Interviewer: Let's start with the surface the binder covers. The target is an ArsR family transcriptional regulator from the Asgard group, and the nanobody sits on a patch built from helices, nearby loops and a strand. ArsR proteins are typically DNA-binding repressors.
Target sequence: MNKNGTWKVTPLKSCILAILEKRGGVIIENDLENSLRDMYGDFSESELNKALMTLENQGLVHVGWISKTKRRIQAMTKDMHFLAVGED
Starting nanobody: QVQLQESGGGLVQAGGSLRLSCTTSGLTFRIVEMSWFRQAPGEEREFVGAIIPSYNFTDYADSVKGRFTISRDNAKNTFYLQMNSLKTEDTAVYYCAALDSSSSRFSLKDGYWGQGTQVTVSS

This is the structural model for those sequences.
């Protein structure tokens, strides 16, 4: 009958890649999470970790640590030119 | 003003195939994501599949994996949804949606949507 009014969204993996594309291929974890809340909605840390692991296993991203608590997510496209300056 | 137009819907018997098109016009920035959604009567709009052209990445809902394929034409203004091995459960209005590179926001609620094309699969 009446369904929840929540709009179904694209999968979390697709949202991560779209955000990376708009951010020039690099994003720190806090900014990714904020953008995902806007684009995707609620998600658990487990869901985010699984999505990132899947994308990294597919060779599409690299997940590195910039501190003990912050990750940096970087696109791994064939034609990707990494920006050294100005990208979050 | 960007507009999306779906076409190719119709009536088809179960096991058959259809190819939907999503044509964009008024586009001034590159497409970051093109997605297909569908909505059956009384149901929420559900994700079908997406393409992220910069990564040559496609993803699909589990219910359509192996049967549906998203592609784009070389002109980059038309995307396709090839639907094979159709089931009665695939009956729905199908929508294309796009997110371009110009916006600082990433929500498809703020993206561009077509008006939909009906697909009806009879047994």
């Amino acid at each position: 009958m009446n369904k929840n009014g929540t709009w179904k969204v694209t999968p979390l993996k697709s949202c991560i890649l779209a955000i990376l594309e708009k951010r020039g291929g690099v994003i720190i974890e806090n900014d990714l999470e904020n953008s995902l809340r806007d684009m995707y909605g609620d998600f658990s840390e487990s869901e985010l970790n699984k999505a990132l692991m899947t994308l990294e296993n597919q060779g599409l991203v690299h997940v590195g640590w910039i501190s003990k608590t912050k990750r940096r997510i970087q696109a791994m496209t064939k034609d990707m030119h990494f920006l050294a300056v100005g990208e979050d | 003003q960007v507009q999306l137009q779906e076409s190719g819907g119709g009536l088809v018997q179960a096991g058959g195939s259809l190819r939907l098109s999503c044509t964009t016009s008024g586009l001034t920035f590159r497409i970051v994501e093109m997605s297909w959604f569908r909505q059956a009567p009384g149901e929420e709009r559900e994700f079908v599949g997406a393409i992220i052209p910069s990564y040559n990445f496609t993803d699909y809902a589990d219910s359509v994996k192996g049967r549906f394929t998203i592609s784009r034409d070389n002109a980059k203004n038309t995307f396709y949804l090839q639907m094979n091995s159709l089931k009665t459960e695939d009956t729905a209005v199908y929508y294309c949606a796009a997110l371009d590179s110009s916006s600082s926001r990433f929500s498809l609620k703020d993206g561009y949507w077509g008006q939909g094309t009906q697909v009806t699969v009879s047994s």
What does that patch offer?

Designer: A nonpolar strip, with target Leu17, Ala18, Leu60 and Ala75, bordered by charge: target Lys13, Glu21 and Lys22. In the starting design, CDR2 covers the strip with Tyr55 and Phe57, while Asp59 pairs with target Lys13. In CDR1, Arg30 pairs with target Glu21. CDR3 reaches target Lys22, partly through its backbone. All of this is modelled: the structures are computed, and every binding verdict rests on computed interface scores, not on experiment.

Interviewer: Take p.Ser35Asp/p.Asp59Arg, in CDR1 and CDR2. Is this variant predicted to be a stronger binder than the best design so far, which is the start?

Designer: No, the prediction is weaker, so the start stays. Ser35 makes only slight contact with target Thr10, but Asp59 packs against target Pro11 and forms a salt bridge with target Lys13. The variant has no reliable modelled pose. Arginine would probably repel Lys13, though the paired mutations can't be separated.

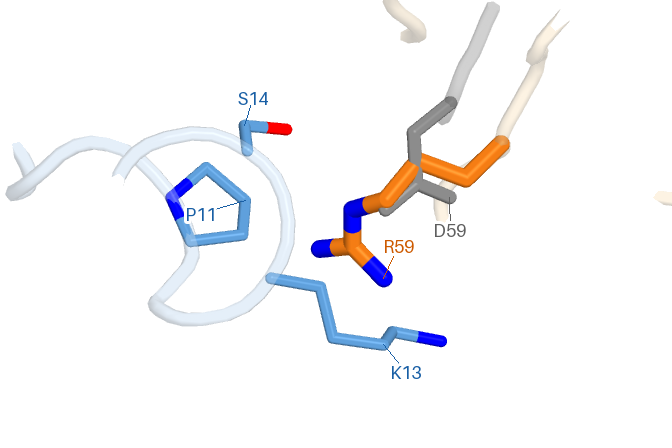
p.Asp59Arg, with the old side chain in gray, the new one in orange and target Pro11, Lys13 and Ser14 in blue. Dashes in these pictures mark polar contacts in a single prediction; some don't hold up in repeat predictions, and the text doesn't count them.

Interviewer: Next, p.Asp110Tyr in CDR3, again on the start. Does it make this a weaker binder of the target?

Designer: No, predicted binding is about unchanged, and the start is kept. Asp110 has no steady target contact, whereas Tyr110 hydrogen-bonds to target Thr10. Leu108 also gains target Ile19 and Ser35. Against that, Glu33 loses its hydrogen bond to Thr10, Phe37 leaves target Val9 and Phe106 leaves Ile19. The gains and losses may roughly cancel.

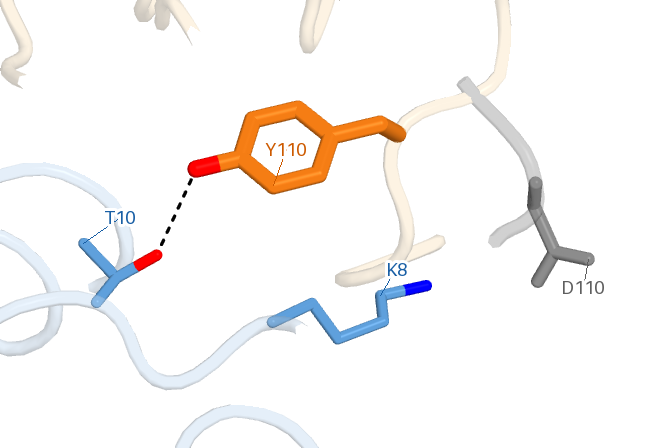
p.Asp110Tyr near target Lys8 and Thr10, with the old binder laid onto the new pose.

Interviewer: Now p.Phe57Leu/p.Leu99Ile, in CDR2 and CDR3. Does the variant retain, exceed or fall short of the predicted binding of the best design so far?

Designer: It falls short, so the start remains the reference. Phe57 lies across target Lys13, Ser14, Leu17 and Leu60; Leu99 only grazes target Lys22 and Met39. The model can't settle on a placement for the variant. Losing the aromatic ring at 57 may matter, but Leu99 changes too, so that stays unproven.

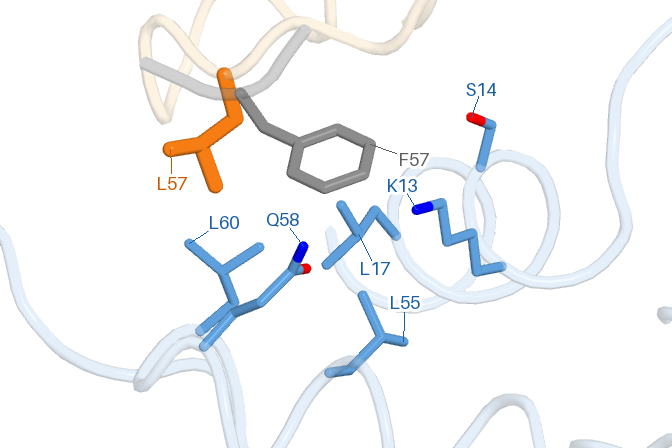
p.Phe57Leu beside target Lys13, Ser14, Leu17, Leu55, Gln58 and Leu60.

Interviewer: And p.Phe57Trp alone, on the same start? How well is the binder expected to bind after that?

Designer: Probably less well than before, and the start stays. This time position 57 is isolated. Phenylalanine's contacts with target Lys13, Ser14, Leu17 and Leu60 give way to a pose too uncertain to read. Tryptophan is aromatic but larger, so its bulk may be the problem.

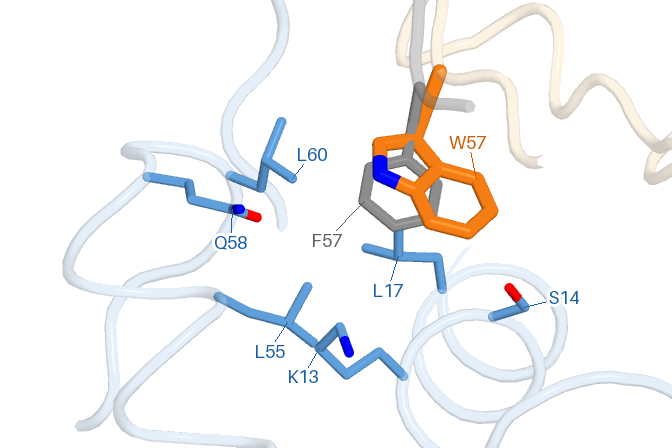
p.Phe57Trp beside target Lys13, Ser14, Leu17, Leu55, Gln58 and Leu60.

Interviewer: Then p.Val32Ile/p.Tyr55Phe, in CDR1 and CDR2. Is this predicted to be a stronger binder than the best design so far?

Designer: Yes, far stronger, and it becomes the best design so far. Ile32 keeps valine's packing on target Ala18, Glu21 and Lys22. Phe55 keeps tyrosine's contacts with target Leu17, Ala75 and Thr77 and adds Leu60. Glu33 loses its hydrogen bond to target Thr10. Two more nonpolar side chains plausibly suit this strip, but the credit is shared.

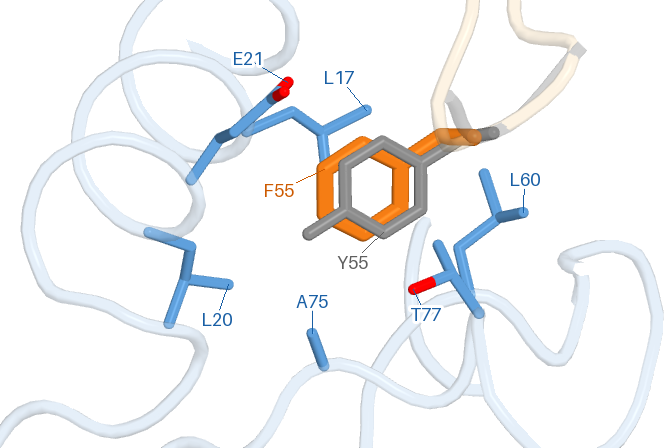
p.Tyr55Phe beside target Leu17, Leu20, Glu21, Leu60, Ala75 and Thr77.

Interviewer: On that new best, p.Phe57Tyr/p.Asp110Tyr. Does it make this a weaker binder of the target?

Designer: No, a stronger one by prediction, and it is carried forward. Tyr57 packs on the same four target residues as Phe57: Lys13, Ser14, Leu17 and Leu60. Tyr110 makes slight contact with target Val9 and Thr10, where Asp110 had nothing steady. Ser103 and the backbone of Ser104 gain hydrogen bonds to target Lys22, while Phe106 swaps Lys22 and Met39 for target Arg23. The contacts don't show which mutation helps.

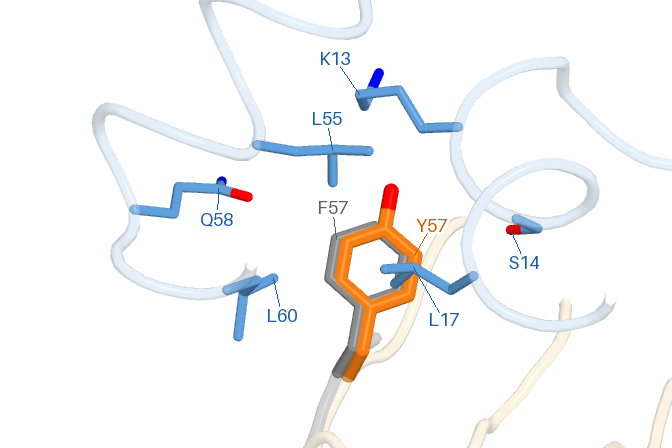
p.Phe57Tyr beside target Lys13, Ser14, Leu17, Leu55, Gln58 and Leu60.

Interviewer: Next, p.Ile32Leu/p.Leu108Tyr, in CDR1 and CDR3. Does it retain, exceed or fall short of the predicted binding of the best design so far?

Designer: It retains it, near enough, so the best design doesn't change. Leu32 still packs on target Glu21 and Lys22 but loses Ala18. Tyr108 gives up target Ile19, Lys22, Ser35 and Met39 for Thr10. The pose shifts: Glu33 regains its hydrogen bond to Thr10, while Ser103 and Ser104 lose theirs to Lys22. One set of contacts seems to replace another.

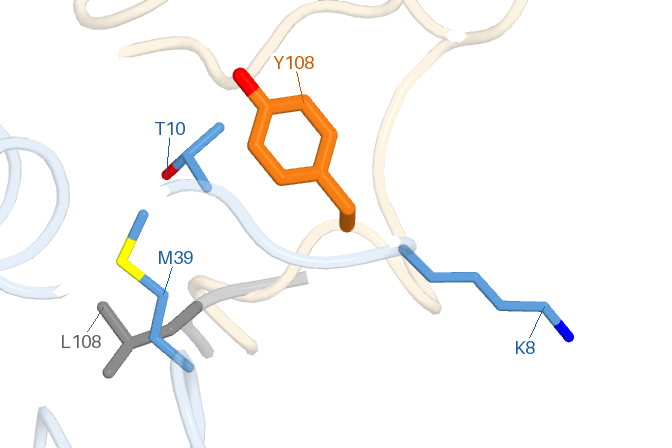
p.Leu108Tyr near target Lys8, Thr10 and Met39, with the old binder laid onto the new pose.

Interviewer: Two CDR2 changes now, p.Ser54Ile/p.Tyr57Asn. How well is the binder expected to bind afterwards?

Designer: Probably far less well, so the mutations are dropped. Ser54 hydrogen-bonds to target Glu21, which isoleucine's side chain cannot do. Tyr57 covers target Lys13, Ser14, Leu17 and Leu60, and asparagine is smaller, polar and not aromatic. Either loss could hurt, but no trustworthy pose emerges to divide the blame.

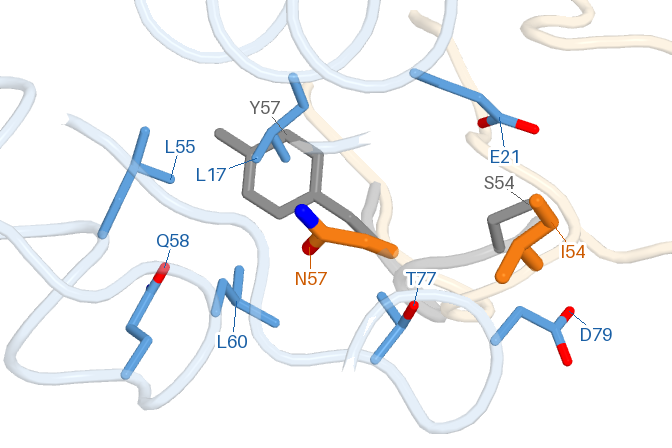
p.Ser54Ile and p.Tyr57Asn, laid onto the earlier pose, with target Leu17, Glu21, Leu55, Gln58, Leu60, Thr77 and Asp79.

Interviewer: Then a single CDR1 change, p.Glu33Leu. Is it predicted to be a stronger binder than the best design so far?

Designer: Yes, stronger, and it becomes the best design so far. Glu33 has only loose contact with target Thr10, Ser14, Ala18 and Met39; Leu33 packs firmly on Ala18. Tyr57 loses its packing on target Lys13, and Phe106 loses Arg23. A nonpolar side chain probably suits Ala18 better than a charged one.

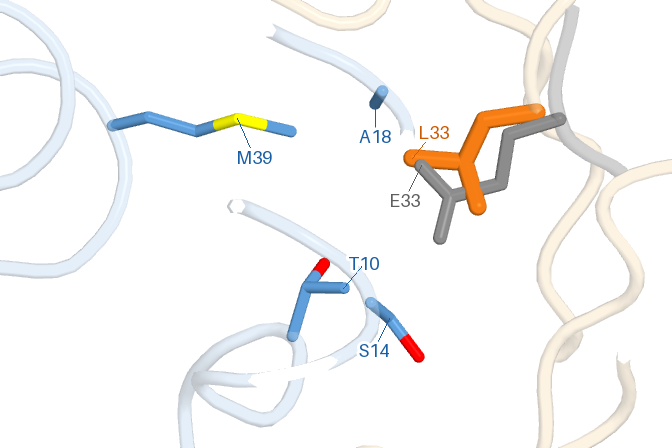
p.Glu33Leu beside target Thr10, Ser14, Ala18 and Met39.

Interviewer: With Leu33 in place, p.Ser54Ala/p.Ser101Gly, in CDR2 and CDR3. Does it make this a weaker binder of the target?

Designer: Yes, weaker by prediction, so both serines stay. Ser54 hydrogen-bonds to target Glu21, uses its backbone to bond target Thr77, and packs on target Phe82. Ala54 only packs on Glu21. Position 101 has a slight contact with target Lys22 before and after. Losing the serine hydroxyl at 54 is a likely factor, though not an isolated one.

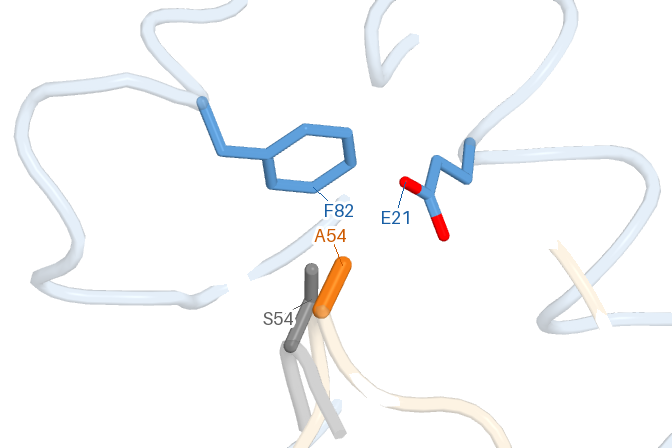
p.Ser54Ala beside target Glu21 and Phe82.

Interviewer: What about p.Arg30Tyr/p.Phe55Leu, in CDR1 and CDR2? Does it retain, exceed or fall short of the predicted binding of the best design so far?

Designer: It falls far short and isn't kept. Arg30 loses its salt bridge with target Glu21, and Tyr30 finds no steady partner. Phe55 packs on target Leu17, Leu60, Ala75, Thr77 and Phe82; Leu55 keeps only Leu17. Lost charge pairing and lost aromatic surface could both contribute.

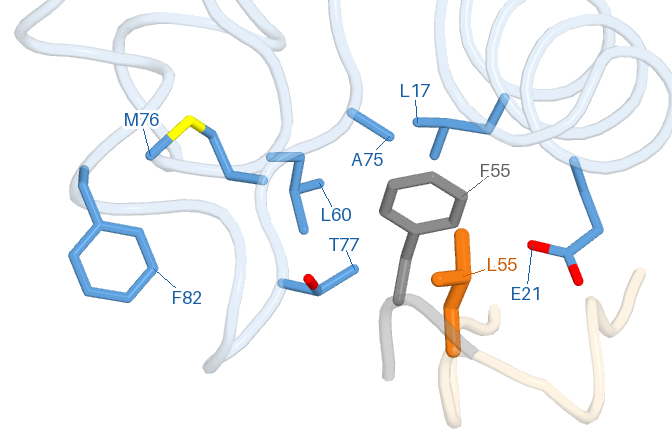
p.Phe55Leu beside target Leu17, Glu21, Leu60, Ala75, Met76, Thr77 and Phe82.

Interviewer: And p.Phe55Tyr alone? How well is the binder expected to bind after that?

Designer: Probably less well than before, so Phe55 stays. Tyr55 gains a hydrogen bond to the backbone of target Leu17 and still packs on Leu17, Leu60, Ala75 and Thr77, but it loses Phe82. The added hydroxyl probably suits this largely nonpolar spot poorly, and the new bond doesn't make up for it.

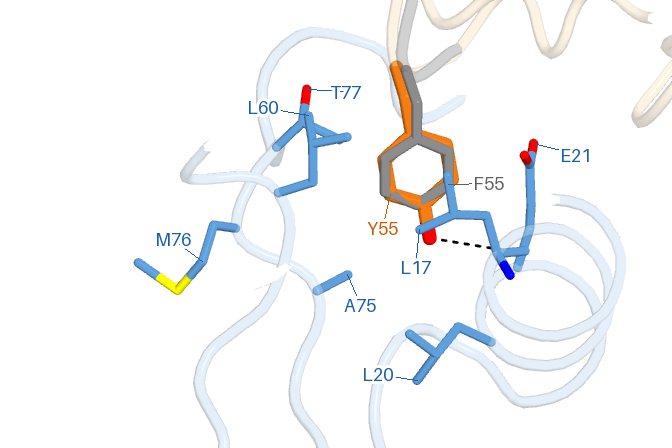
p.Phe55Tyr beside target Leu17, Leu20, Glu21, Leu60, Ala75, Met76 and Thr77.

Interviewer: Now p.Tyr57Asp/p.Leu108Ile, in CDR2 and CDR3. Is it predicted to be a stronger binder than the best design so far?

Designer: No, weaker, and the best design stands. Asp57 gains a salt bridge with target Lys13 and keeps Leu17 and Leu60, but drops Ser14. Ile108 holds only target Met39, where Leu108 also covers Ile19, Lys22 and Ser35. The new charge pair apparently doesn't offset the lost packing, and the two positions can't be told apart.

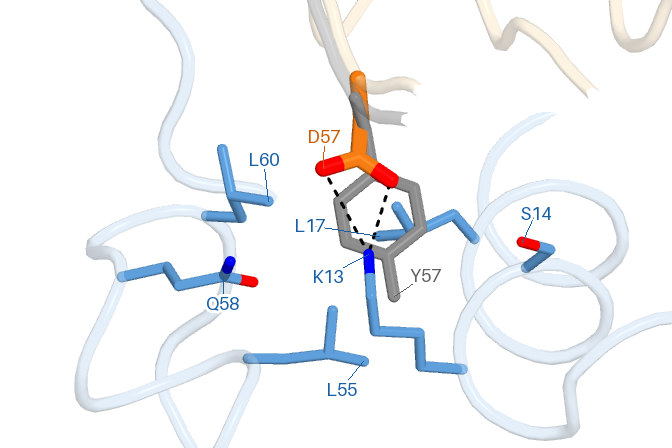
p.Tyr57Asp beside target Lys13, Ser14, Leu17, Leu55, Gln58 and Leu60.

Interviewer: Staying in CDR2, p.Tyr57Leu/p.Asp59Leu. Does it make this a weaker binder of the target?

Designer: Yes, far weaker by prediction, so neither mutation is kept. Tyr57 packs on target Ser14, Leu17 and Leu60; Leu57 keeps only Leu60. Leu59 trades target Pro11 for Ser14, and Leu33 loses Ala18. The smaller, non-aromatic residue at 57 probably covers less, but the change at 59 may also weigh in.

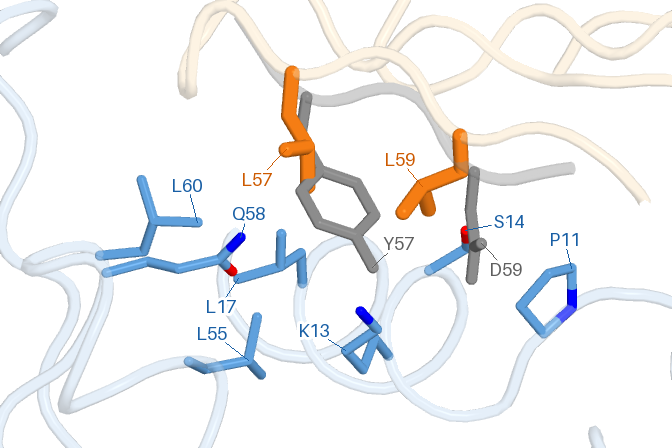
p.Tyr57Leu and p.Asp59Leu beside target Pro11, Lys13, Ser14, Leu17, Leu55, Gln58 and Leu60.

Interviewer: Then p.Tyr57Ser/p.Tyr110Phe, in CDR2 and CDR3. Does it retain, exceed or fall short of the predicted binding of the best design so far?

Designer: It falls far short, and both tyrosines stay. Ser57 has only faint contact with target Lys13, Leu17 and Leu60. Phe110 lacks the hydroxyl, and the hydrogen bond to target Thr10 is gone. Asp59 regains its salt bridge with Lys13, evidently without rescuing the design. Serine is probably too small at 57, though 110 changes as well.

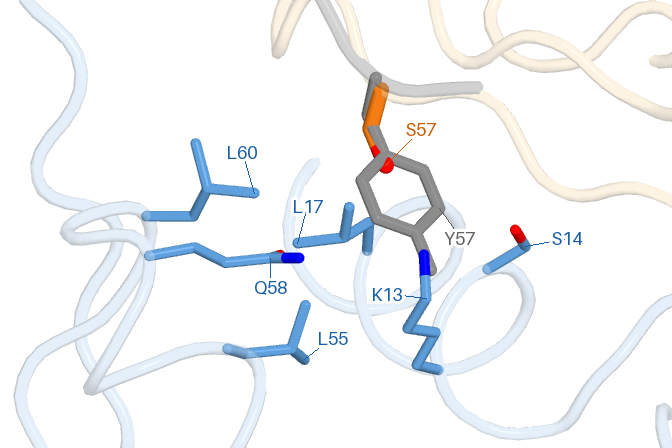
p.Tyr57Ser beside target Lys13, Ser14, Leu17, Leu55, Gln58 and Leu60.

Interviewer: And p.Asp59Trp/p.Phe106Gln, in CDR2 and CDR3. How well is the binder expected to bind?

Designer: Probably less well than before, so it is set aside. Trp59 packs on target Thr10, Pro11 and Ser14, more than Asp59's Pro11 alone. Gln106 keeps a slight touch on target Arg23 but loses Asp38. The pose shifts, and Ile32 and Leu33 both leave target Ala18. Those losses may outweigh tryptophan's gains.

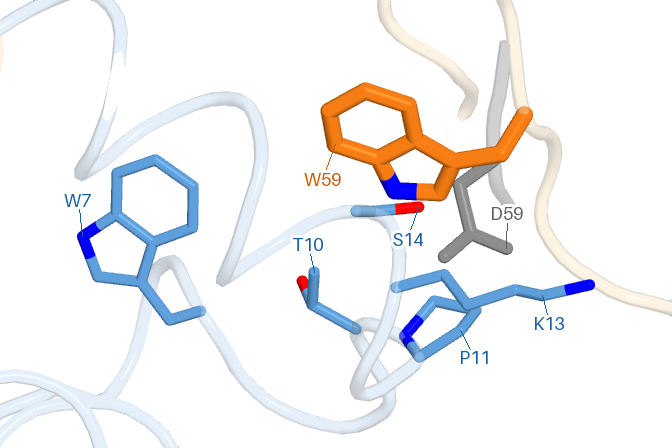
p.Asp59Trp beside target Trp7, Thr10, Pro11, Lys13 and Ser14.

Interviewer: So which design ends up best overall?

Designer: The p.Glu33Leu variant, which also carries Ile32, Phe55, Tyr57 and Tyr110. It is predicted to bind far better than the start.
Final nanobody: QVQLQESGGGLVQAGGSLRLSCTTSGLTFRIILMSWFRQAPGEEREFVGAIIPSFNYTDYADSVKGRFTISRDNAKNTFYLQMNSLKTEDTAVYYCAALDSSSSRFSLKYGYWGQGTQVTVSS

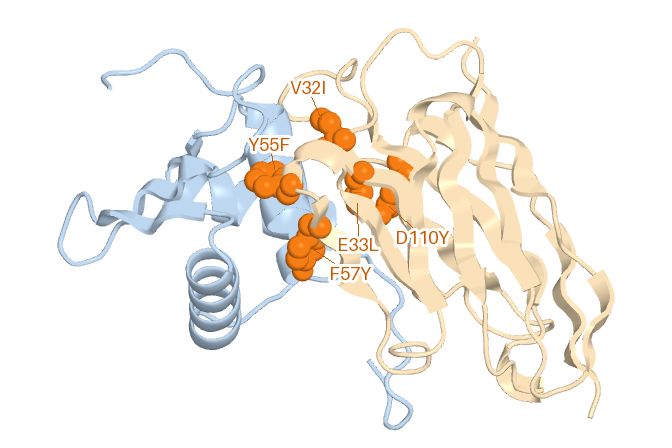
The whole final complex, with the target in pale blue, the binder in pale orange and the side chains that differ from the start as orange spheres.

Interviewer: What does this target want from a binder?

Designer: The predictions favor a nonpolar, partly aromatic center with polar anchors around it. Position 55 favors phenylalanine against target Leu17, Leu60, Ala75 and Phe82; tyrosine alone is predicted weaker there, and leucine fails alongside another change. Position 57 favors a mid-sized aromatic ring. Tryptophan alone does worse, and leucine, asparagine, aspartate and serine all do worse in pairs. Position 33 favors leucine over glutamate, facing target Ala18, and isoleucine at 32 packs there too.

Interviewer: And the anchors?

Designer: Ser54 and Arg30 both engage target Glu21, and variants that lose either are predicted weaker, though always with a second mutation. CDR3 holds target Lys22, largely through backbone hydrogen bonds. Tyr110 can bond target Thr10, but its own benefit is unclear, since adding it alone changes little. At 59, arginine, leucine and tryptophan all appear in weaker pairs, so keeping aspartate is the cautious choice. What to avoid is small or polar replacements at 57, extra polarity at 55, and trading away the central packing for a new salt bridge or hydrogen bond at the edge.